The target is a class I SAM-dependent methyltransferase from Nostoc.

Target sequence: MVQPQENLRILDLGCGTGKLTQYLHETLAAKETAKEFSQELGGYTRRLEVLTPSAYAKLLYKLGFVQQQVKLQMYGHVLPLREAVVEWYRGTLLTAYESQLDSQTYEQFVQSYQQKLFQVLPDEHPFFFPYKWILMWGKI

Starting minibinder sequence: NDDADAVLNLAISPNGVIPLPGPPPDPPFPPPPPPSTRADVRAYFDRLLEKLSPERRARRDPRFEELLEFLFDLQPRLQ

Modelled complex:
């Protein structure tokens, strides 16, 4: 169902997510790696965009939640080195691609992802990894 | 025997959607859980709705279905 255009434009702007963080780099690296392996993935894609906290709050309101809290929470992780970021994403973001590929092809995927990611992650020891979550609580 | 409130608690990131067992955590920060699949989040929504009377569940099912589609399918019904 279409809402008034000004509400949809506000919800659809992505103004907070497109400007924010190095996790944007991680999702770009994943998108570029997925393009490189598009044939092996059989056209598999996934959504990686995250809306602003206010967009999620408005969605909860429109869906009939009578109480809500929506937070942008940053978690600061201290990792031994930037390679640990790749291992973090093996357990999270990359699992979707792992399920679509045989194990040899998946390891090639991860190596390519790492190469792209390291173009933007500094080689620091220890490596500070700020990671943002939108925490959404609602009572219906 | 009485309706319980259905309480939604999620963490959302580019990694995916993660149902949380409790309020947003305070420091120190916990390790990140593995990402949840669409089926996992659907099962989570189903468990929340089971706390409601059949009448309240029927009114809420379409809303949770819209939220699930919004979180996973790229074509939110709000556009």

All structures and outcomes here come from computation, and none has been measured in an experiment.

## Candidate 1

Would p.Ile12Val hurt how this binder sticks to the target? No, it is predicted to have no real effect. In the binder's strand, Ile12 forms a backbone hydrogen bond with target Ile134 and rests against target Tyr56 and Met136. Valine, one carbon smaller, keeps the bond and the Met136 contact, although both it and binder Phe70 lose touch with Tyr56. Either branched hydrophobic residue seems to suit the site, and the starting design stays.

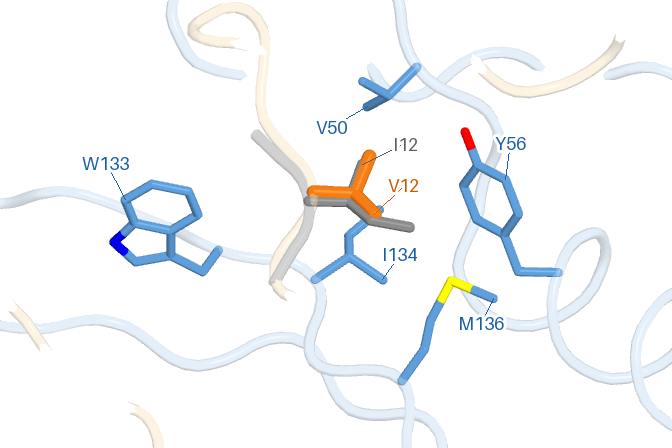
The p.Ile12Val site, with the old side chain gray, the new one orange, and target residues including Tyr56, Ile134 and Met136 blue. These views use one predicted model apiece and draw its polar contacts as dashes; some don't hold up in repeat predictions, and the text doesn't count them.

## Candidate 2

Is binding up, down or flat after p.Phe70Trp? Up, by prediction. Phe70, in the binder's second helix, touches target Leu51, Tyr56 and Leu59. Tryptophan keeps both leucines and adds target Leu11, giving up Tyr56 and a backbone hydrogen bond to target Arg47. Binder Leu8, Leu71 and Leu74 gain contacts with target Met136, Tyr56 and Leu51, respectively. The larger ring probably fills this leucine-rich patch better, and the change is kept.

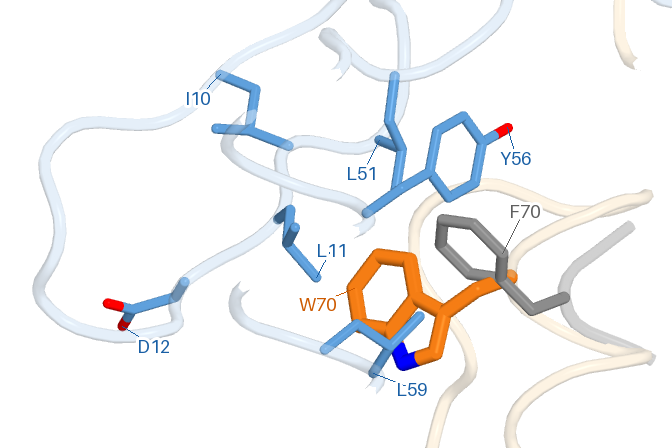
The p.Phe70Trp site beside target Leu11, Leu51, Tyr56 and Leu59.

## Candidate 3

Does the p.Asn15Arg variant hold on to the target more tightly? Seemingly not; its predicted grip loosens. Binder loop residue Asn15 lies against target Tyr89 and Leu93 and hydrogen-bonds to target Tyr131 and, through its backbone, Arg46. The variant cannot be placed reliably, so it is only an inference that long, charged arginine fits poorly here. Asn15 stays.

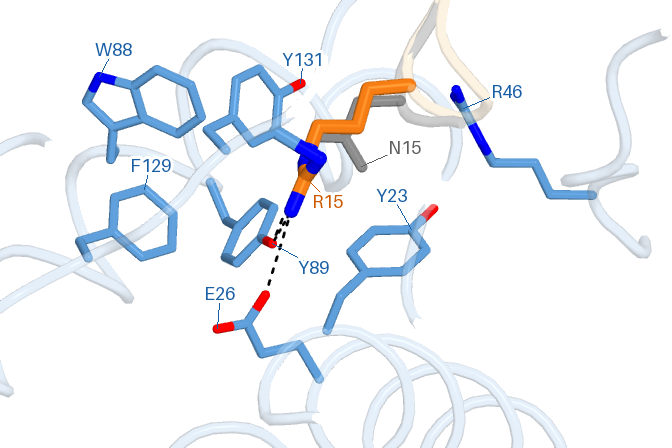
The p.Asn15Arg site with target Glu26, Arg46, Tyr89 and Tyr131.

## Candidate 4

Does the p.Phe72Asp variant still hold on as well as before? No, it is expected to hold less well. Phe72, in the binder's second helix, hydrogen-bonds to target Arg47 through its backbone. Aspartate could in principle do the same, and the variant's placement is uncertain, so the contacts do not explain the loss. The change is dropped.

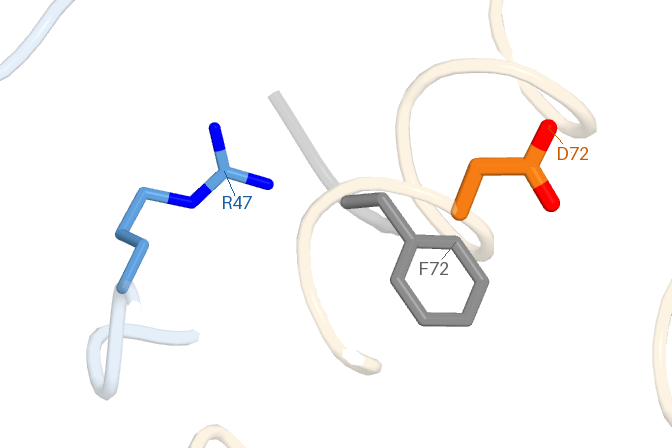
The p.Phe72Asp variant laid onto the earlier design's pose, near target Arg47.

## Candidate 5

After p.Asn15Gln, how well does this binder bind? Probably about as well as before, the prediction suggests. The longer amide keeps the loop against target Tyr89 and trades target Leu93 for Thr92, but loses the hydrogen bonds to target Arg46 and Tyr131. Those bonds therefore appear replaceable. The best design so far retains Asn15.

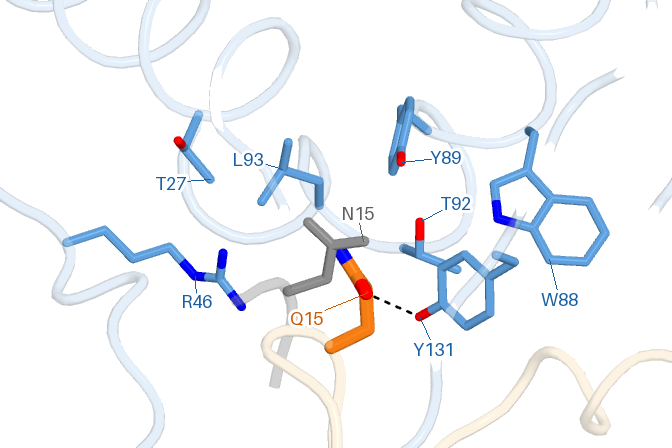
The p.Asn15Gln site among target Tyr89, Thr92, Leu93 and Tyr131.

## Candidate 6

In which direction, if any, does p.Leu20Ile/p.Phe72Leu/p.Gln75Leu move binding? Downward: predicted binding deteriorates. Beforehand, binder loop residue Leu20 only grazes target Leu135, and loop residue Gln75 skims target Arg9 and Ile10, while binder Phe72 has its backbone bond to target Arg47. No dependable arrangement emerges for the variant, and no single change can be blamed. All three are discarded.

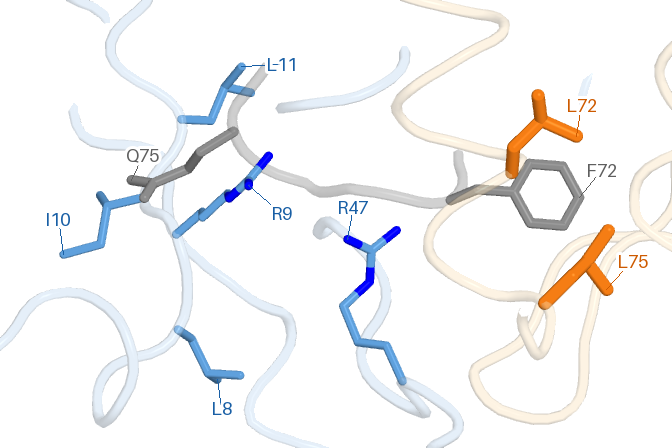
The p.Phe72Leu/p.Gln75Leu changes overlaid on the earlier pose, with target Arg9, Ile10 and Arg47.

## Candidate 7

Would p.Leu8Asn hurt how this binder sticks? Yes, it is predicted to hurt badly. Leu8, in the binder's strand, nestles against target Phe65, Met136 and Gly138 and pairs its backbone with Gly138. Asparagine is similar in size but polar, and burying its amide against this greasy surface is probably costly, though the variant's own contacts cannot be trusted. Leu8 stays.

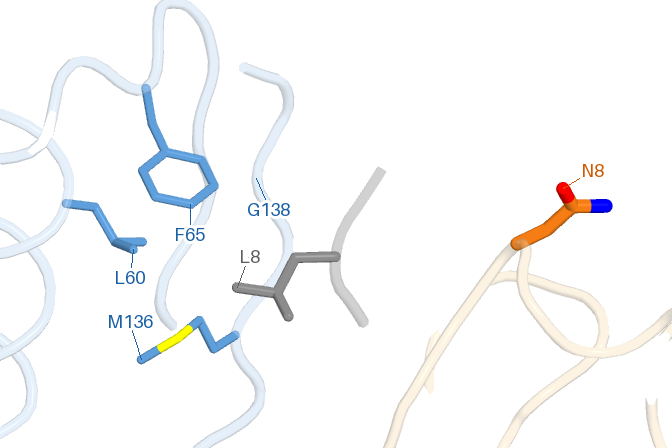
The p.Leu8Asn variant set onto the earlier pose, with target Phe65, Met136 and Gly138.

## Candidate 8

Is binding up, down or flat after p.Phe64Arg/p.Glu69Leu? Down, as computed. In the binder's second helix, Phe64 leans on target Phe65 and Ile140, while Glu69 has no lasting partner. The variant's position is unclear. Putting a charge against two hydrophobic residues is a plausible cause, but neither change is tested alone. Neither is kept.

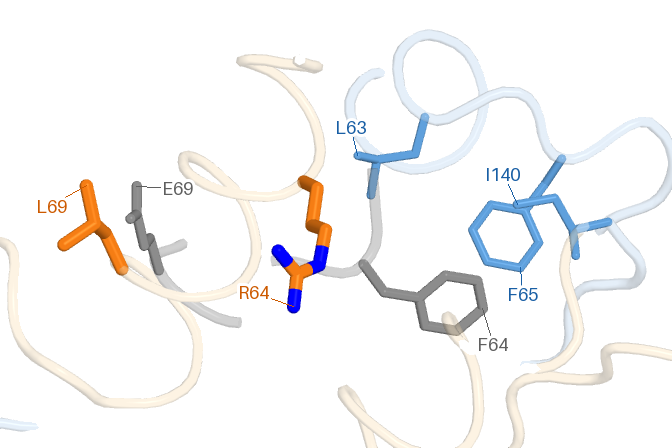
The p.Phe64Arg/p.Glu69Leu sites with target Leu63, Phe65 and Ile140.

## Candidate 9

Does the p.Asn15Trp/p.Phe72Ile variant hold on more tightly? Seemingly not; its modelled grip stays similar. Binder Trp15 exchanges asparagine's hydrogen bonds for broad contact with target Tyr23, Tyr89, Thr92, Leu93, Tyr131 and Trp133, while binder Ile72 loses the bond to target Arg47. The binder shifts, gaining contacts with target Gln73, Tyr75 and Trp137 but losing strand packing against target Met136 and Gly138. Gains and losses may cancel, and the pair is not adopted.

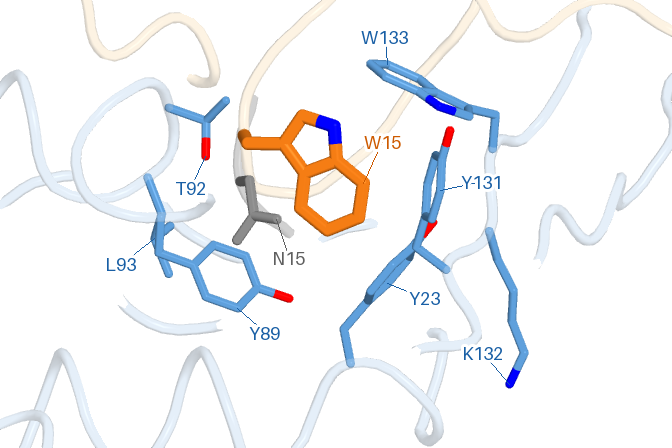
The p.Asn15Trp site among target Tyr23, Tyr89, Tyr131 and Trp133.

## Candidate 10

Does the p.Pro14Gln/p.Val17Asn variant still hold on as well as before? Yes, and it is predicted to hold even better. In the binder's loop, Pro14 touches only target Thr27. Gln14 reaches target Tyr23, Tyr131 and Lys132, and hydrogen-bonds to target Glu26, Tyr89 and the Lys132 backbone. Unlike proline, glutamine can donate hydrogen bonds from both backbone and side chain, which may suit this polar site.

Binder Asn17 brushes target Thr92 and Trp133, where valine had no regular contact. As the binder shifts, its Pro35 meets target Thr95, while its Leu8 and Ile18 leave target Met136 and Trp133, respectively. The credit cannot be divided, and both changes carry forward.

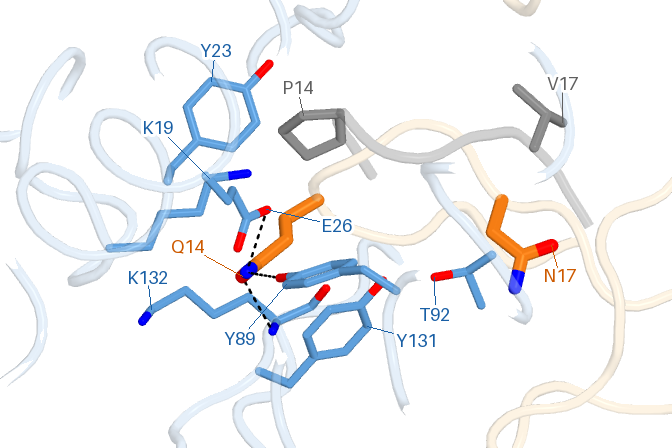
The p.Pro14Gln/p.Val17Asn sites with target Glu26, Tyr89, Thr92, Tyr131 and Lys132.

## Candidate 11

After p.Asp5Gly/p.Pro27Asn/p.Leu74Met, how well does this binder bind? Much less well, according to the prediction. All three are binder loop positions: Asp5 forms a salt bridge with target Lys139, Pro27 sits on target Tyr75, and Leu74 on target Leu51. Losing a charge and loosening the loops could both matter, but the variant offers no reliable structure to check. The set is dropped.

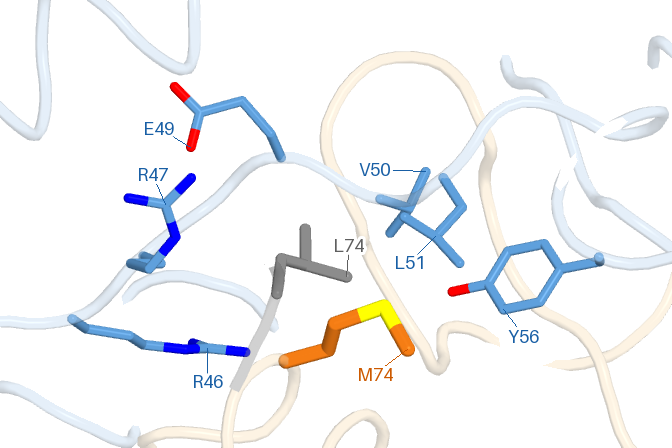
The p.Leu74Met change superimposed on the earlier pose, with target Arg47, Leu51 and Tyr56.

## Candidate 12

Which way, if at all, does binding move with p.Pro30Ala? Upward: computed binding improves. Pro30, in the binder's proline-rich loop, makes no consistent contact, and alanine only just reaches target Trp88. So faint a contact does not explain the gain. Ala30 joins the best design so far.

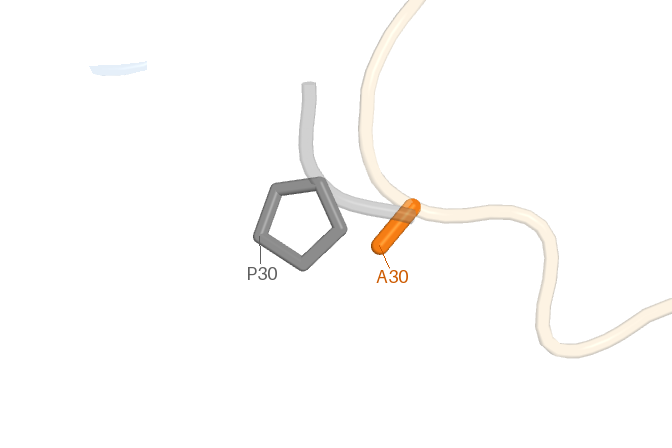
The p.Pro30Ala site, with no target residue near enough to draw.

## Candidate 13

Would p.Asn9Phe hurt how this binder sticks? Yes, a large loss is predicted. Binder Asn9 hardly meets target Met136, but it lies between strand residues that pair with the target's backbone. A bulky ring might disturb that pairing, although this is a guess, since the variant has no clear placement. Asn9 stays.

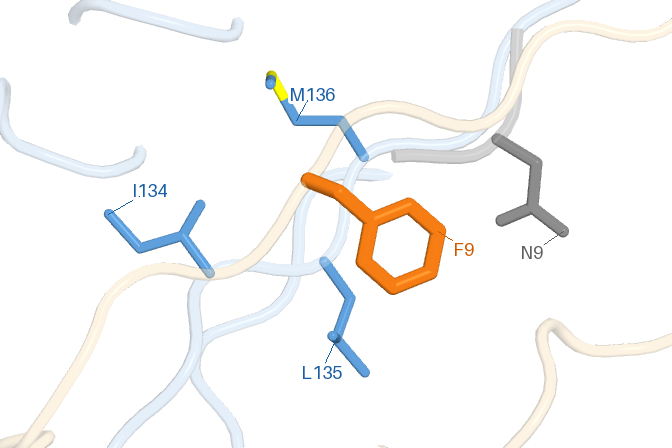
The p.Asn9Phe variant laid over the earlier pose, beside target Ile134, Leu135 and Met136.

## Candidate 14

Is binding up, down or flat after p.Ala11Glu/p.Ala30Asn/p.Glu66Met? Far down, by prediction. In the binder, strand residue Ala11 sits against target Trp133, loop residue Ala30 grazes target Trp88, and helix residue Glu66 has no stable partner. The new contacts are uncertain. Charged glutamate may fit badly where a methyl group meets an aromatic ring, but that change is not isolated. None is kept.

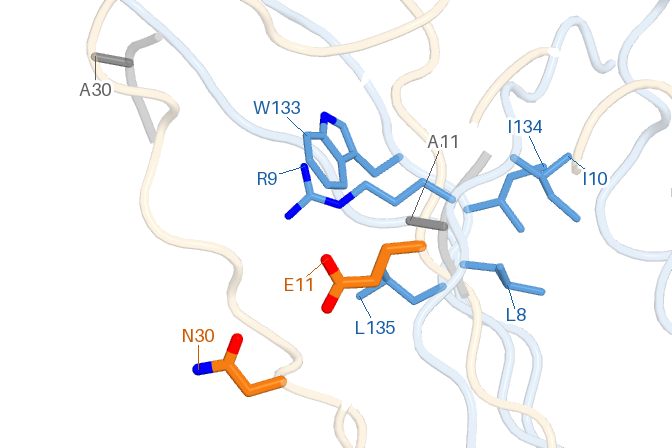
The p.Ala11Glu/p.Ala30Asn sites with target residues including Trp133, Ile134 and Leu135.

## Candidate 15

Does the p.Leu10Tyr/p.Pro31Val variant hold on more tightly? Seemingly not; its predicted grip loosens greatly. Binder strand residue Leu10 both touches target Met136 and pairs with its backbone, while binder Pro31 lightly meets target Trp88 from the loop. Tyrosine might crowd the strand, or valine alter the loop; without a trustworthy complex, the cause stays open. Both are discarded.

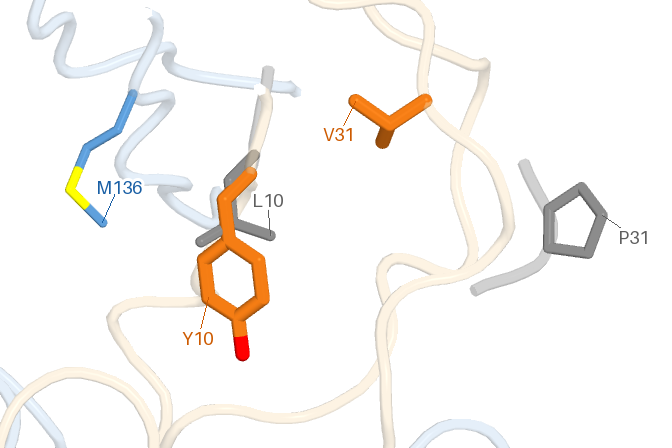
The p.Leu10Tyr/p.Pro31Val sites with target Met136.

## Candidate 16

Does the p.Asn15Tyr/p.Arg56Tyr variant still hold on as well as before? No, it is expected to hold far less well. Binder Tyr15 keeps the backbone bond to target Arg46, hydrogen-bonds to target Glu26 and Tyr89 instead of Tyr131, and lies against target Tyr89 and Tyr131 instead of Leu93. In the binder's second helix, position 56 loses a faint contact with target Ile140. Binder Val7 and Asn17 gain contacts with target Lys139 and Thr92, respectively. These contacts do not account for so large a drop. The pair is rejected.

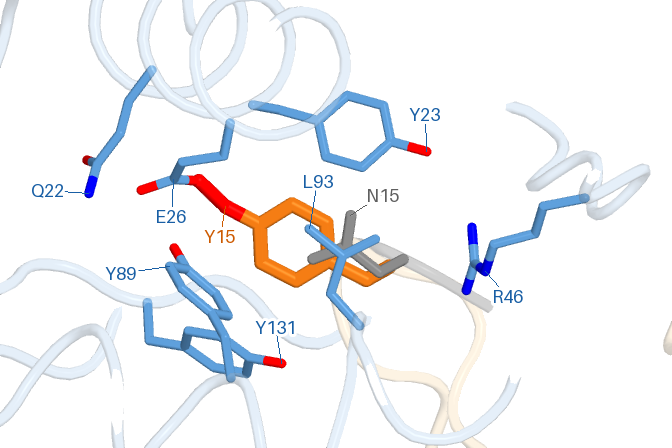
The p.Asn15Tyr site among target Glu26, Arg46, Tyr89 and Tyr131.

## Candidate 17

After p.Pro24Leu, how well does this binder bind? Probably far less well than before, as modelled. Binder Pro24 rests on target Trp133, and with leucine there the binder cannot be positioned with confidence. Proline's rigid ring may help shape this version of the loop, but the contacts leave the cause unsettled. The candidate is set aside.

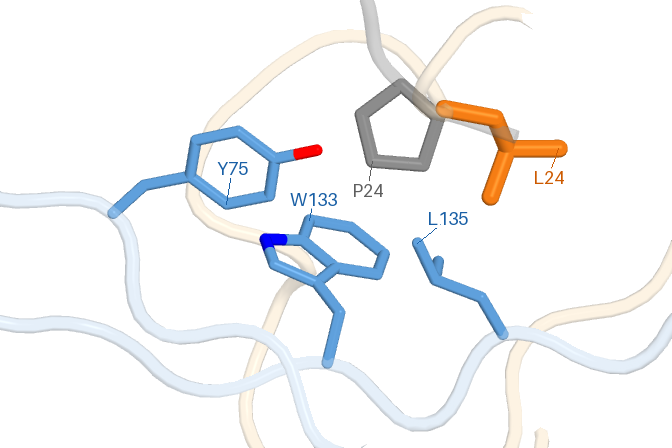
The p.Pro24Leu variant overlaid on the earlier pose, with target Tyr75, Trp133 and Leu135.

## Candidate 18

In which direction, if any, does p.Asp5Lys/p.Pro32Trp move binding? Downward: predicted binding deteriorates sharply. In the best design so far, binder loop residue Asp5 has no persistent contact, while Pro32 lies against target Trp88 and Thr92. Lysine might be repelled by target Lys139, or tryptophan be too bulky, but the variant's geometry is too uncertain to tell. Neither is kept.

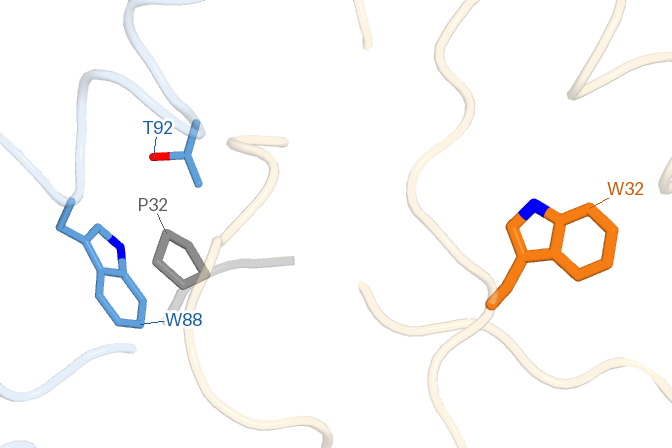
The p.Pro32Trp change placed on the earlier pose, with target Trp88 and Thr92.

## Candidate 19

Would p.Pro24Leu/p.Phe29Leu/p.Glu66Ile hurt how this binder sticks? No, it is actually predicted to help. In the binder's loop, Leu24 keeps the contact with target Trp133, while Leu29 gives up phenylalanine's contacts with target His77 and Trp88. In the helix, Ile66 settles against target Leu8, Arg9 and Leu63, where glutamate had no firm hold. Binder Asn15, Arg63 and Glu69 gain packing with target Tyr131, Ile140 and Arg9, respectively, and binder Gln14 leaves target Tyr23.

A hydrophobic residue plausibly suits those target leucines, but Ile66 is never tested alone. Since p.Pro24Leu by itself is strongly disfavored, its effect appears to depend on the accompanying changes. All three carry forward.

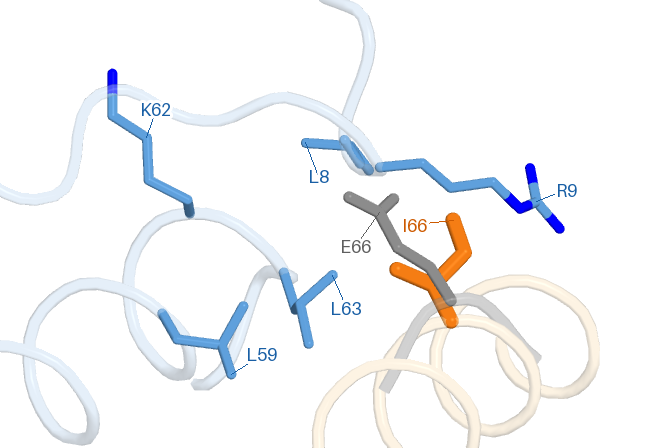
The p.Glu66Ile site with target Leu8, Arg9 and Leu63.

## The resulting design

Candidate 19 is the best overall and is predicted to bind far better than the start. It carries p.Pro14Gln/p.Val17Asn/p.Pro24Leu/p.Phe29Leu/p.Pro30Ala/p.Glu66Ile/p.Phe70Trp.

Final sequence: NDDADAVLNLAISQNGNIPLPGPLPDPPLAPPPPPSTRADVRAYFDRLLEKLSPERRARRDPRFEILLEWLFDLQPRLQ

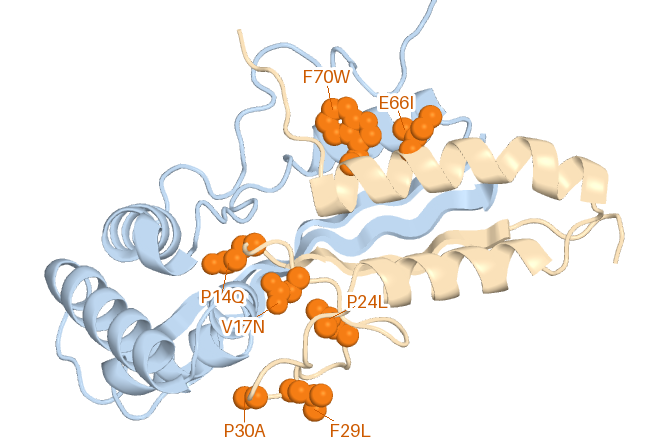
The whole final complex, with the target pale blue, the binder pale orange, and side chains that differ from the start as orange spheres.

## What this target wants

The predictions favor a binder strand whose positions 6, 8, 10 and 12 pair with the backbone of target Ile140, Gly138, Met136 and Ile134. Its preferred side chains are leucine at 8 and 10, alanine at 11, and isoleucine or valine at 12.

On the binder's second helix they favor a hydrophobic face: Phe64 against target Phe65 and Ile140, with Ile66, Leu67 and Trp70 against the target's leucines. Of these, only Trp70 shows its benefit in isolation. In the binder's loop they favor hydrogen-bonding amides at 14 and 17 together, asparagine or glutamine at 15, and alanine at 30, with Pro32 lying against target Trp88 and Thr92.

They disfavor asparagine at binder position 8, phenylalanine at 9, arginine at 15, aspartate at 72, and leucine at 24 on its own. Charges at 11 or 64, tyrosine at 10 or 15, and tryptophan at 32 are also suspect, though each is tried only alongside other changes.